# Nanobody candidates against an archaeal HTH domain, residue by residue

The target is an HTH domain-containing protein from Candidatus Aenigmatarchaeota archaeon. Every structure and every binding effect described here is computed rather than measured, and any of them could be wrong. Residues are numbered sequentially along each chain.

Target sequence: MKNNFRERILELLKSRPDGLTILDISIQLRANRNTITKYIYELSGAGVINQRRIGVAKLCSLSKYARRDK

Starting nanobody, the first working design: QVQLQESGGGLVQAGGSLRLSCAASGRTDGVNVMAWFRQTPGKEREFVAAIVLALDLTLYADSVKGRLTISRGNAKNTVSLQMNVLKPDDTAVYYCAAGSKPREESFKYWGQGTQVTVSS

1. The first candidate carries Lys101→Pro, in CDR3, the long third loop of the binder. In the working design, Lys101 only grazes the target, near Gly45, Ala46 and Gly47. The change removes a long, charged, flexible side chain and puts in a compact ring that stiffens the backbone. The predicted effect is negative, and the working design stays as it is. The model doesn't settle on a trustworthy placement for this variant, so there are no new contacts to read. One possible reason is that the stiffer backbone suits this stretch of the loop poorly.

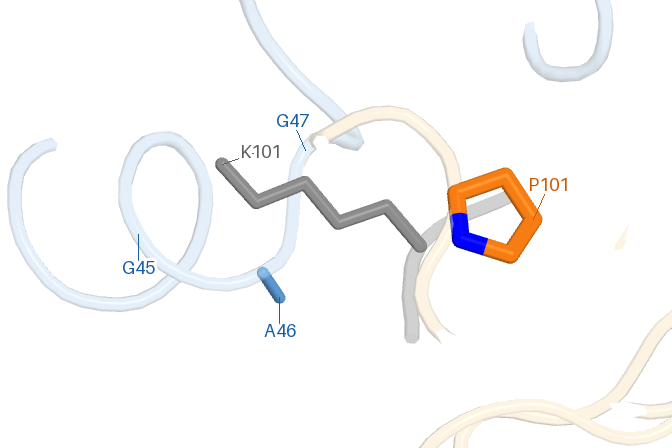
Close-up of Lys101→Pro laid onto the earlier design's pose, with the old side chain in gray, the new one in orange and target residues Gly45, Ala46 and Gly47 in blue. These views use one predicted model apiece and draw its polar contacts as dashes; only those that persist from model to model count as bonds in the text.

2. Next we move to CDR2 and Leu59→His. The binder's Leu59 rests against Ala66 of the target, one greasy side chain against another. Histidine brings a polar ring to the same spot. This change is predicted to be harmful, so Leu59 stays. Again the modelled complex is too uncertain to give contacts. The likely problem is polarity, since histidine is a weaker partner than leucine for a small apolar residue like alanine.

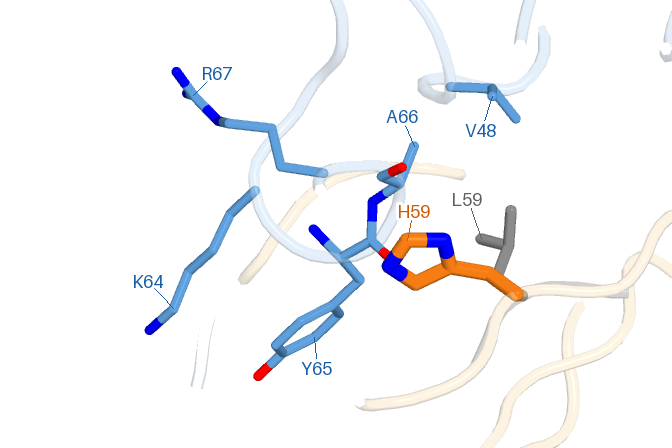
Close-up of Leu59→His laid onto the earlier design's pose, with target residues Val48, Lys64, Tyr65, Ala66 and Arg67.

3. Still in CDR2, this candidate has Leu55→Ser. Leu55 lies against the target's Glu42, which is charged at its tip but has a carbon chain that a leucine can cover. Serine is shorter and polar. The predicted effect is negative, and the working design is unchanged. No reliable pose comes out, so what serine touches is unknown. Serine probably gives up too much apolar surface, though this candidate alone can't separate lost size from added polarity.

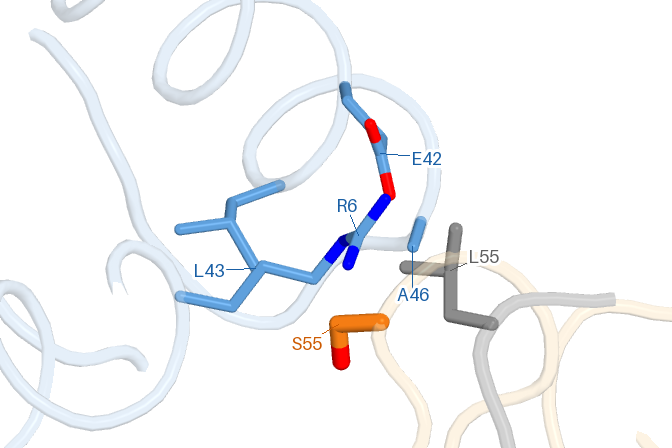
Close-up of Leu55→Ser, with target residues Arg6, Glu42, Leu43 and Ala46.

4. Val52→Leu is also in CDR2. Val52 makes only light contact with the target's Ala46 and Val48, and leucine offers a slightly longer apolar side chain. The change is predicted to be harmless, with no real difference from the working design, which keeps its valine. In the model, Leu52 now sits firmly against Val48. The extra contact is what we'd expect from a longer side chain, but it earns no visible gain in predicted binding.

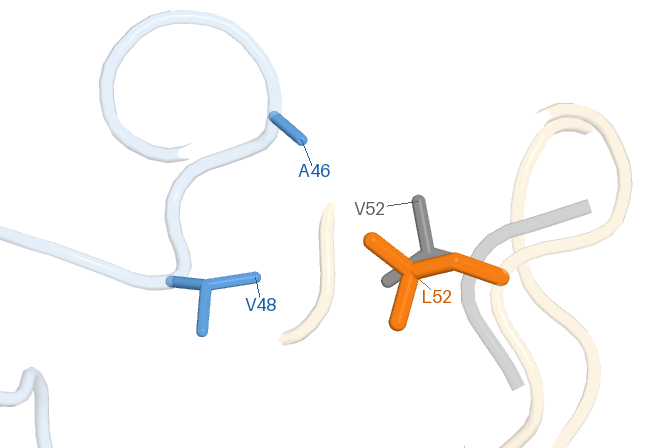
Close-up of Val52→Leu, with target residues Ala46 and Val48.

5. Back in CDR3, the change is Pro102→Gly. Pro102 packs against the target's Gly47. Glycine has no side chain to pack with, and it makes the loop more flexible. The predicted effect is negative, so Pro102 is kept. The model has no dependable pose to offer here. The simplest inference is that position 102 needs some side chain to cover the target surface.

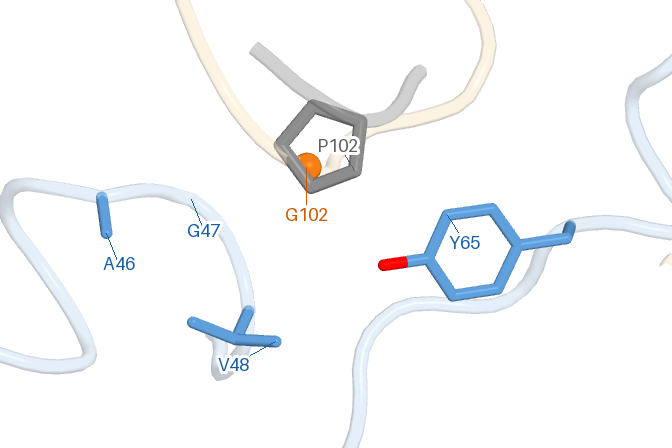
Close-up of Pro102→Gly, with target residues Ala46, Gly47, Val48 and Tyr65.

6. We return to position 59 with Leu59→Phe. The leucine is still the one resting on the target's Ala66. Unlike histidine, phenylalanine is fully apolar, but it is bulkier than leucine. This too is predicted to be harmful, and leucine remains. The pose is again not one to trust. Polarity can't be the complaint this time, so size is the likelier one: the larger ring may not fit where leucine does.

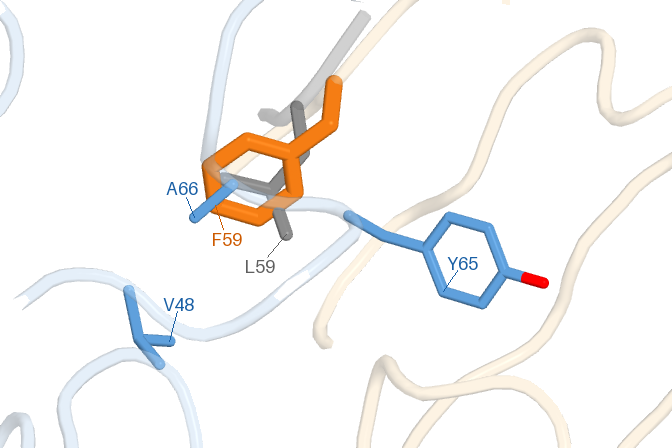
Close-up of Leu59→Phe, with target residues Val48, Tyr65 and Ala66.

7. Position 55 also comes up again, now as Leu55→Ala. The leucine covers part of the target's Glu42. Alanine stays apolar, as serine did not, but is much smaller than leucine. The prediction is for weaker binding, and Leu55 stays. No confident contacts can be listed. Taken with the serine candidate, this suggests that losing leucine's bulk is enough to do the damage, even with no polar group added.

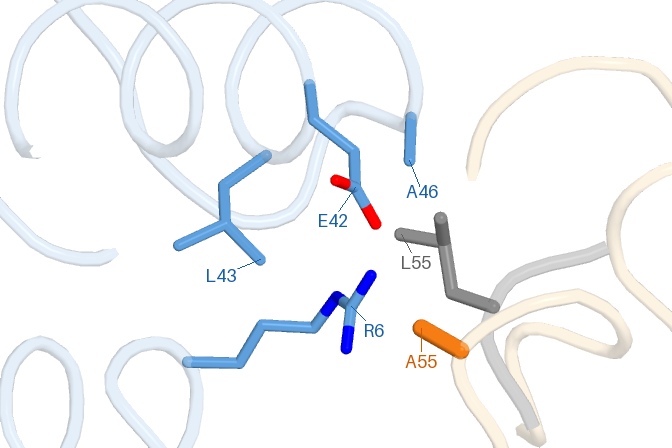
Close-up of Leu55→Ala, with target residues Arg6, Glu42, Leu43 and Ala46.

8. Now Glu104→Pro, in CDR3. Glu104 forms a salt bridge with the target's Lys64, an attraction between opposite charges. Proline gives up that charge for a compact, mostly apolar ring. The change is predicted to be helpful, and Pro104 is carried into the working design. The new proline lies against both Lys64 and Tyr65 of the target. Elsewhere, the binder's Asp62 now packs against the target's Asp69, which puts two like charges close together. The gain plausibly comes from proline's contact with the aromatic Tyr65 outweighing the lost salt bridge.

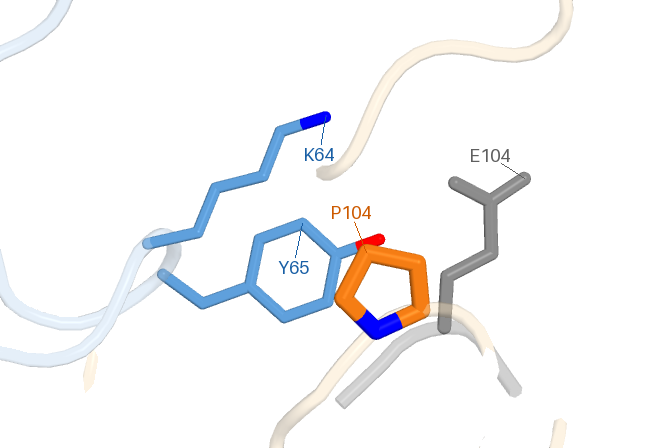
Close-up of Glu104→Pro, with target residues Lys64 and Tyr65.

9. With Pro104 in place, the change is Pro102→Val. Pro102 now packs on Gly47 and Val48 of the target. Valine is also apolar, but its backbone is freer to hydrogen-bond than proline's. The predicted effect is positive, and Val102 joins the working design. It packs on the target's Tyr65, and its backbone hydrogen-bonds with the backbone of Ala46. Nearby, the binder's Val52 now packs on Ala46 and its Leu59 on Val48. The new backbone bond is a reasonable explanation. Glycine could in principle make one too, but it lacks the side chain.

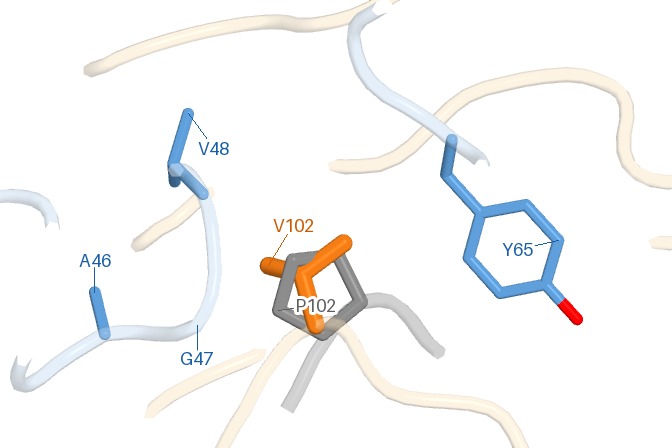
Close-up of Pro102→Val, with target residues Ala46, Gly47, Val48 and Tyr65.

10. The same position changes again, Val102→Leu. Val102 holds the backbone bond to the target's Ala46 and packs on Tyr65. Leucine is one carbon longer and equally apolar. This is predicted to be helpful, and Leu102 replaces valine in the working design. The backbone bond survives, and the side chain now reaches Val48 as well as Tyr65. The extra apolar contact is the likely source of the gain.

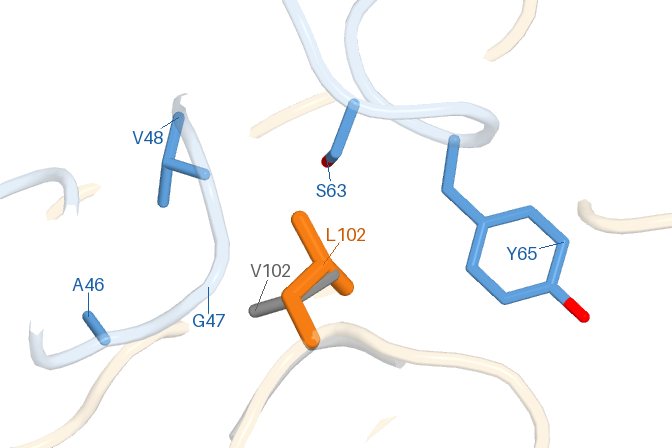
Close-up of Val102→Leu, with target residues Ala46, Gly47, Val48, Ser63 and Tyr65.

11. Ser100→Pro sits early in CDR3. Ser100 has no lasting contact with the target, so the change mainly swaps a small polar residue for a rigid one. It is predicted to be harmless, about level with the working design, which keeps Ser100. Pro100 doesn't hold on to the target either. With no contact before or after, a flat result is unsurprising.

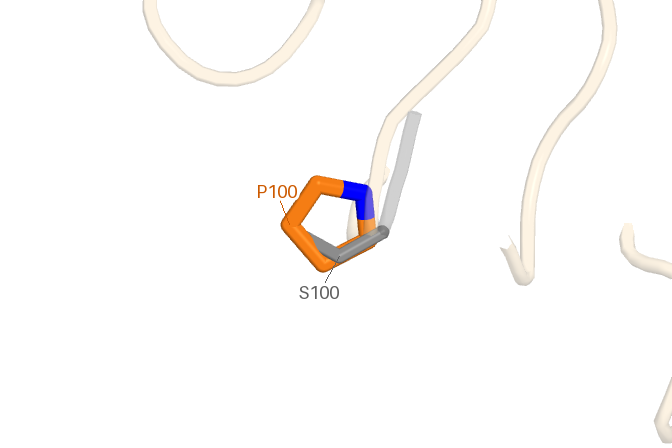
Close-up of Ser100→Pro, where no target residue is close enough to be drawn.

12. Near the other end of CDR3, the change is Ser106→Asp. Ser106 likewise has no steady partner on the target, and aspartate adds a negative charge. The predicted effect is neutral, and serine stays. Asp106 finds no steady partner either, so the added charge probably has nothing close enough to act on.

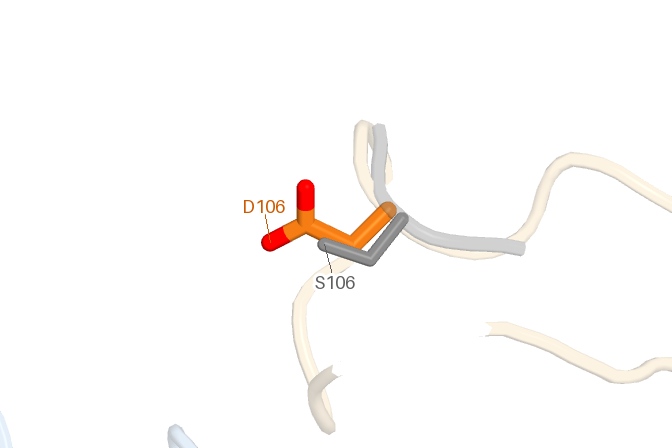
Close-up of Ser106→Asp, where no target residue is close enough to be drawn.

13. Position 104 is tried again, as Pro104→Ser. In the current working design, Pro104 packs on the target's Tyr65. Serine is small and polar. The predicted effect is negative, and the proline stays. Ser104 still packs on Tyr65, so the list of contacts alone doesn't explain the drop. Serine may simply offer the aromatic ring less apolar surface.

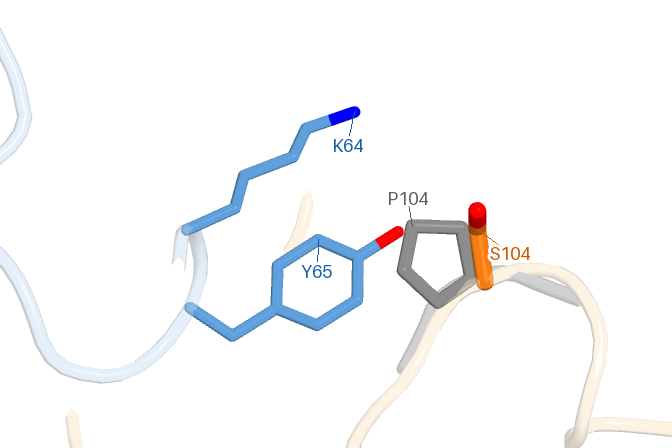
Close-up of Pro104→Ser, with target residues Lys64 and Tyr65.

14. Phe107→Val is also in CDR3. Phe107 packs on Tyr65, ring against ring. Valine keeps the apolar character but loses the aromatic ring and much of the size. The change is predicted to be harmful, and Phe107 remains. Val107 has no steady contact with the target, and the binder's Leu57 and Leu102 both lose their packing on Val48. Arg103 gains a hydrogen bond to the backbone of the target's Ile49, which doesn't make up for it. Valine is probably too short to reach Tyr65.

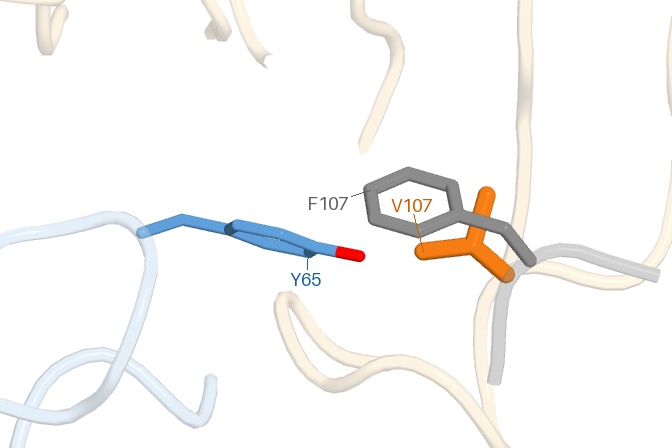
Close-up of Phe107→Val, with target residue Tyr65.

15. Now Arg103→Ser. In the working design, the long side chain of Arg103 packs on the target's Gly47. Serine is far shorter and uncharged. The prediction is a plain loss, and arginine is kept. Ser103 only brushes Tyr65, while the binder's Leu102 picks up packing on Gly47. The lost reach of the arginine is a likely cause.

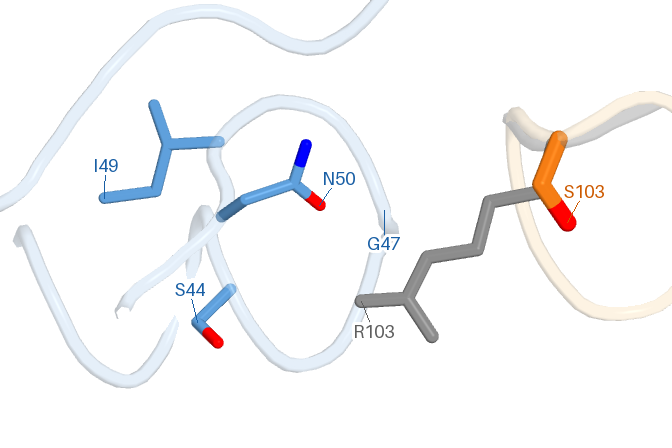
Close-up of Arg103→Ser, with target residues Ser44, Gly47, Ile49 and Asn50.

16. Leu102→Ile moves one methyl group and changes the side chain's shape, not its size. Leu102 has its backbone bond to the target's Ala46 and packs on Val48 and Tyr65. The predicted effect is strongly negative, and leucine stays. Yet Ile102 keeps all of those contacts and adds Gly47. The contacts don't explain this result, and it is best left as an open question.

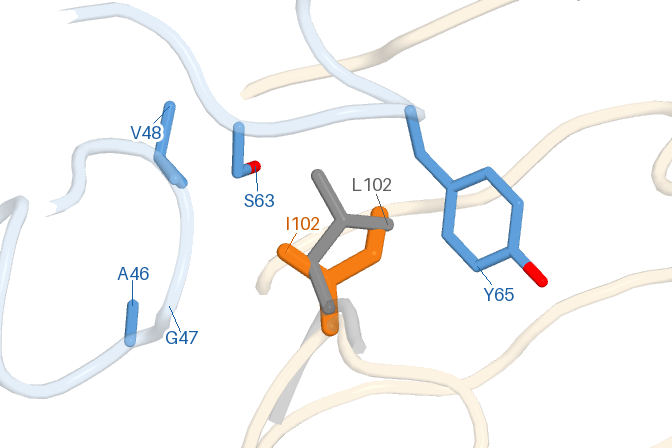
Close-up of Leu102→Ile, with target residues Ala46, Gly47, Val48, Ser63 and Tyr65.

17. Position 103 returns with Arg103→Thr. The arginine packs on the target's Gly47. Threonine is uncharged, and slightly larger than serine. This one is predicted to be harmless, roughly matching the working design, which keeps its arginine. Thr103 lightly touches Gly47 and Tyr65. The backbone of the binder's Ser63 gains a hydrogen bond to the target's Asp69, while Leu57 loses its packing on Val48. Threonine's extra bulk over serine may be what keeps it near Gly47, and the arginine's charge doesn't seem essential.

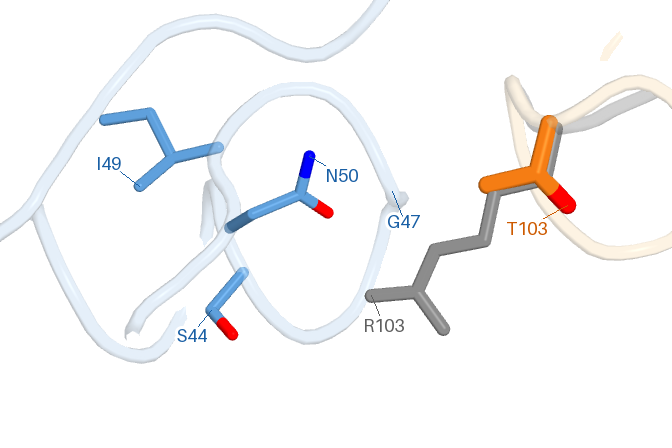
Close-up of Arg103→Thr, with target residues Ser44, Gly47, Ile49 and Asn50.

18. Leu102→Trp puts a large aromatic side chain where leucine packs on the target's Val48 and Tyr65. The change is predicted to be very harmful, and leucine stays. Trp102 keeps the backbone bond to Ala46 and packs on Gly47, Val48 and Tyr65, and the binder's Asp62 gains a salt bridge with Lys14. But the binder's Phe47 loses its packing on Tyr65, and Arg103 loses its own on Gly47. The bulk of tryptophan probably pushes these neighbors aside.

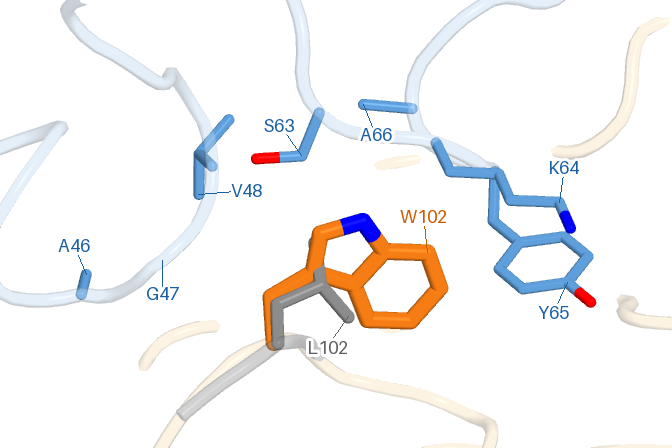
Close-up of Leu102→Trp, with target residues Ala46, Gly47, Val48, Ser63, Lys64, Tyr65 and Ala66.

19. Leu57→Phe takes us back to CDR2. Leu57 packs on Leu10 and Val48 of the target, and phenylalanine is a larger apolar replacement. The predicted effect is negative by a wide margin, and Leu57 stays. Phe57 still packs on the same two residues, and Leu102 gains Gly47. What goes missing is the hydrogen bond from the side chain of the binder's Asp62 to the backbone of Asp69. The bigger ring may shift the binder slightly, though that is only a guess.

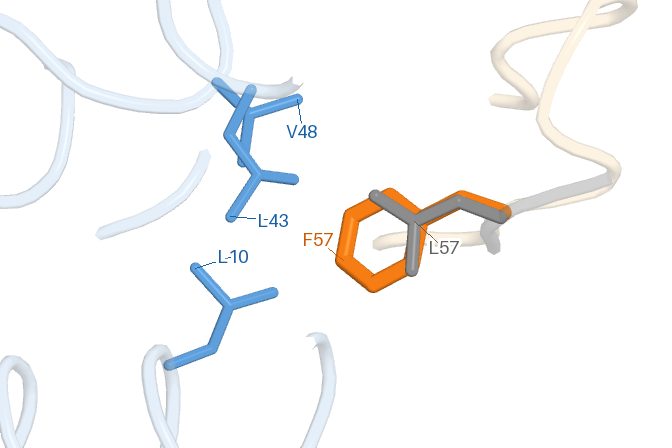
Close-up of Leu57→Phe, with target residues Leu10, Leu43 and Val48.

The best design overall is the one from candidate 10. It differs from the start by Pro102→Leu/Glu104→Pro, and it is predicted to bind far better than the start.

Final design: QVQLQESGGGLVQAGGSLRLSCAASGRTDGVNVMAWFRQTPGKEREFVAAIVLALDLTLYADSVKGRLTISRGNAKNTVSLQMNVLKPDDTAVYYCAAGSKLRPESFKYWGQGTQVTVSS

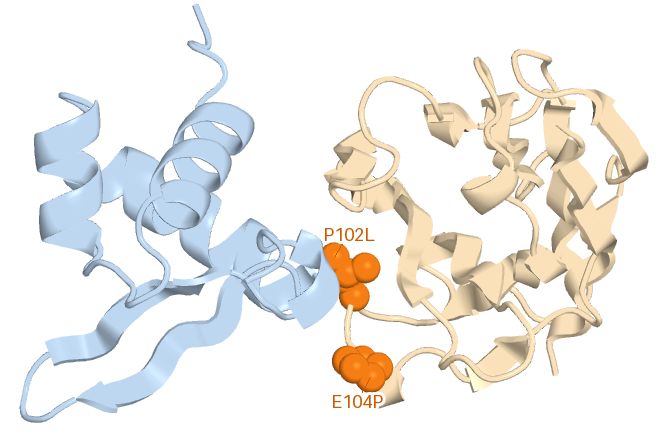
The whole final complex, with the target in pale blue, the binder in pale orange and the side chains that differ from the start as orange spheres.

So what does this target want from a binder? The predictions favor an apolar surface centered on the target's Tyr65, with Ala46, Val48 and Ala66 around it. In CDR3, position 102 does best with leucine, which combines a backbone bond to Ala46 with packing on Val48 and Tyr65. Glycine, isoleucine and tryptophan all fare worse there, the isoleucine for reasons the contacts don't show. Position 104 favors proline over both glutamate and serine, and position 107 favors phenylalanine over valine. At 103, arginine and threonine are predicted to be about equal, while serine falls short.

In CDR2, leucine is the best residue tried at 55, 57 and 59. Smaller side chains fail at 55, a larger one fails at 57, and both a polar and a larger ring fail at 59. Position 52 accepts valine or leucine. Lys101 is better left alone than turned into proline, whereas 100 and 106 tolerate the changes tried and offer little to gain. The framework residues Phe37 and Phe47 also pack on Tyr65, but no candidate changes them, so their importance is only inferred.

The predictions warn against shrinking or overfilling the leucine positions, and against assuming that more contacts mean better binding.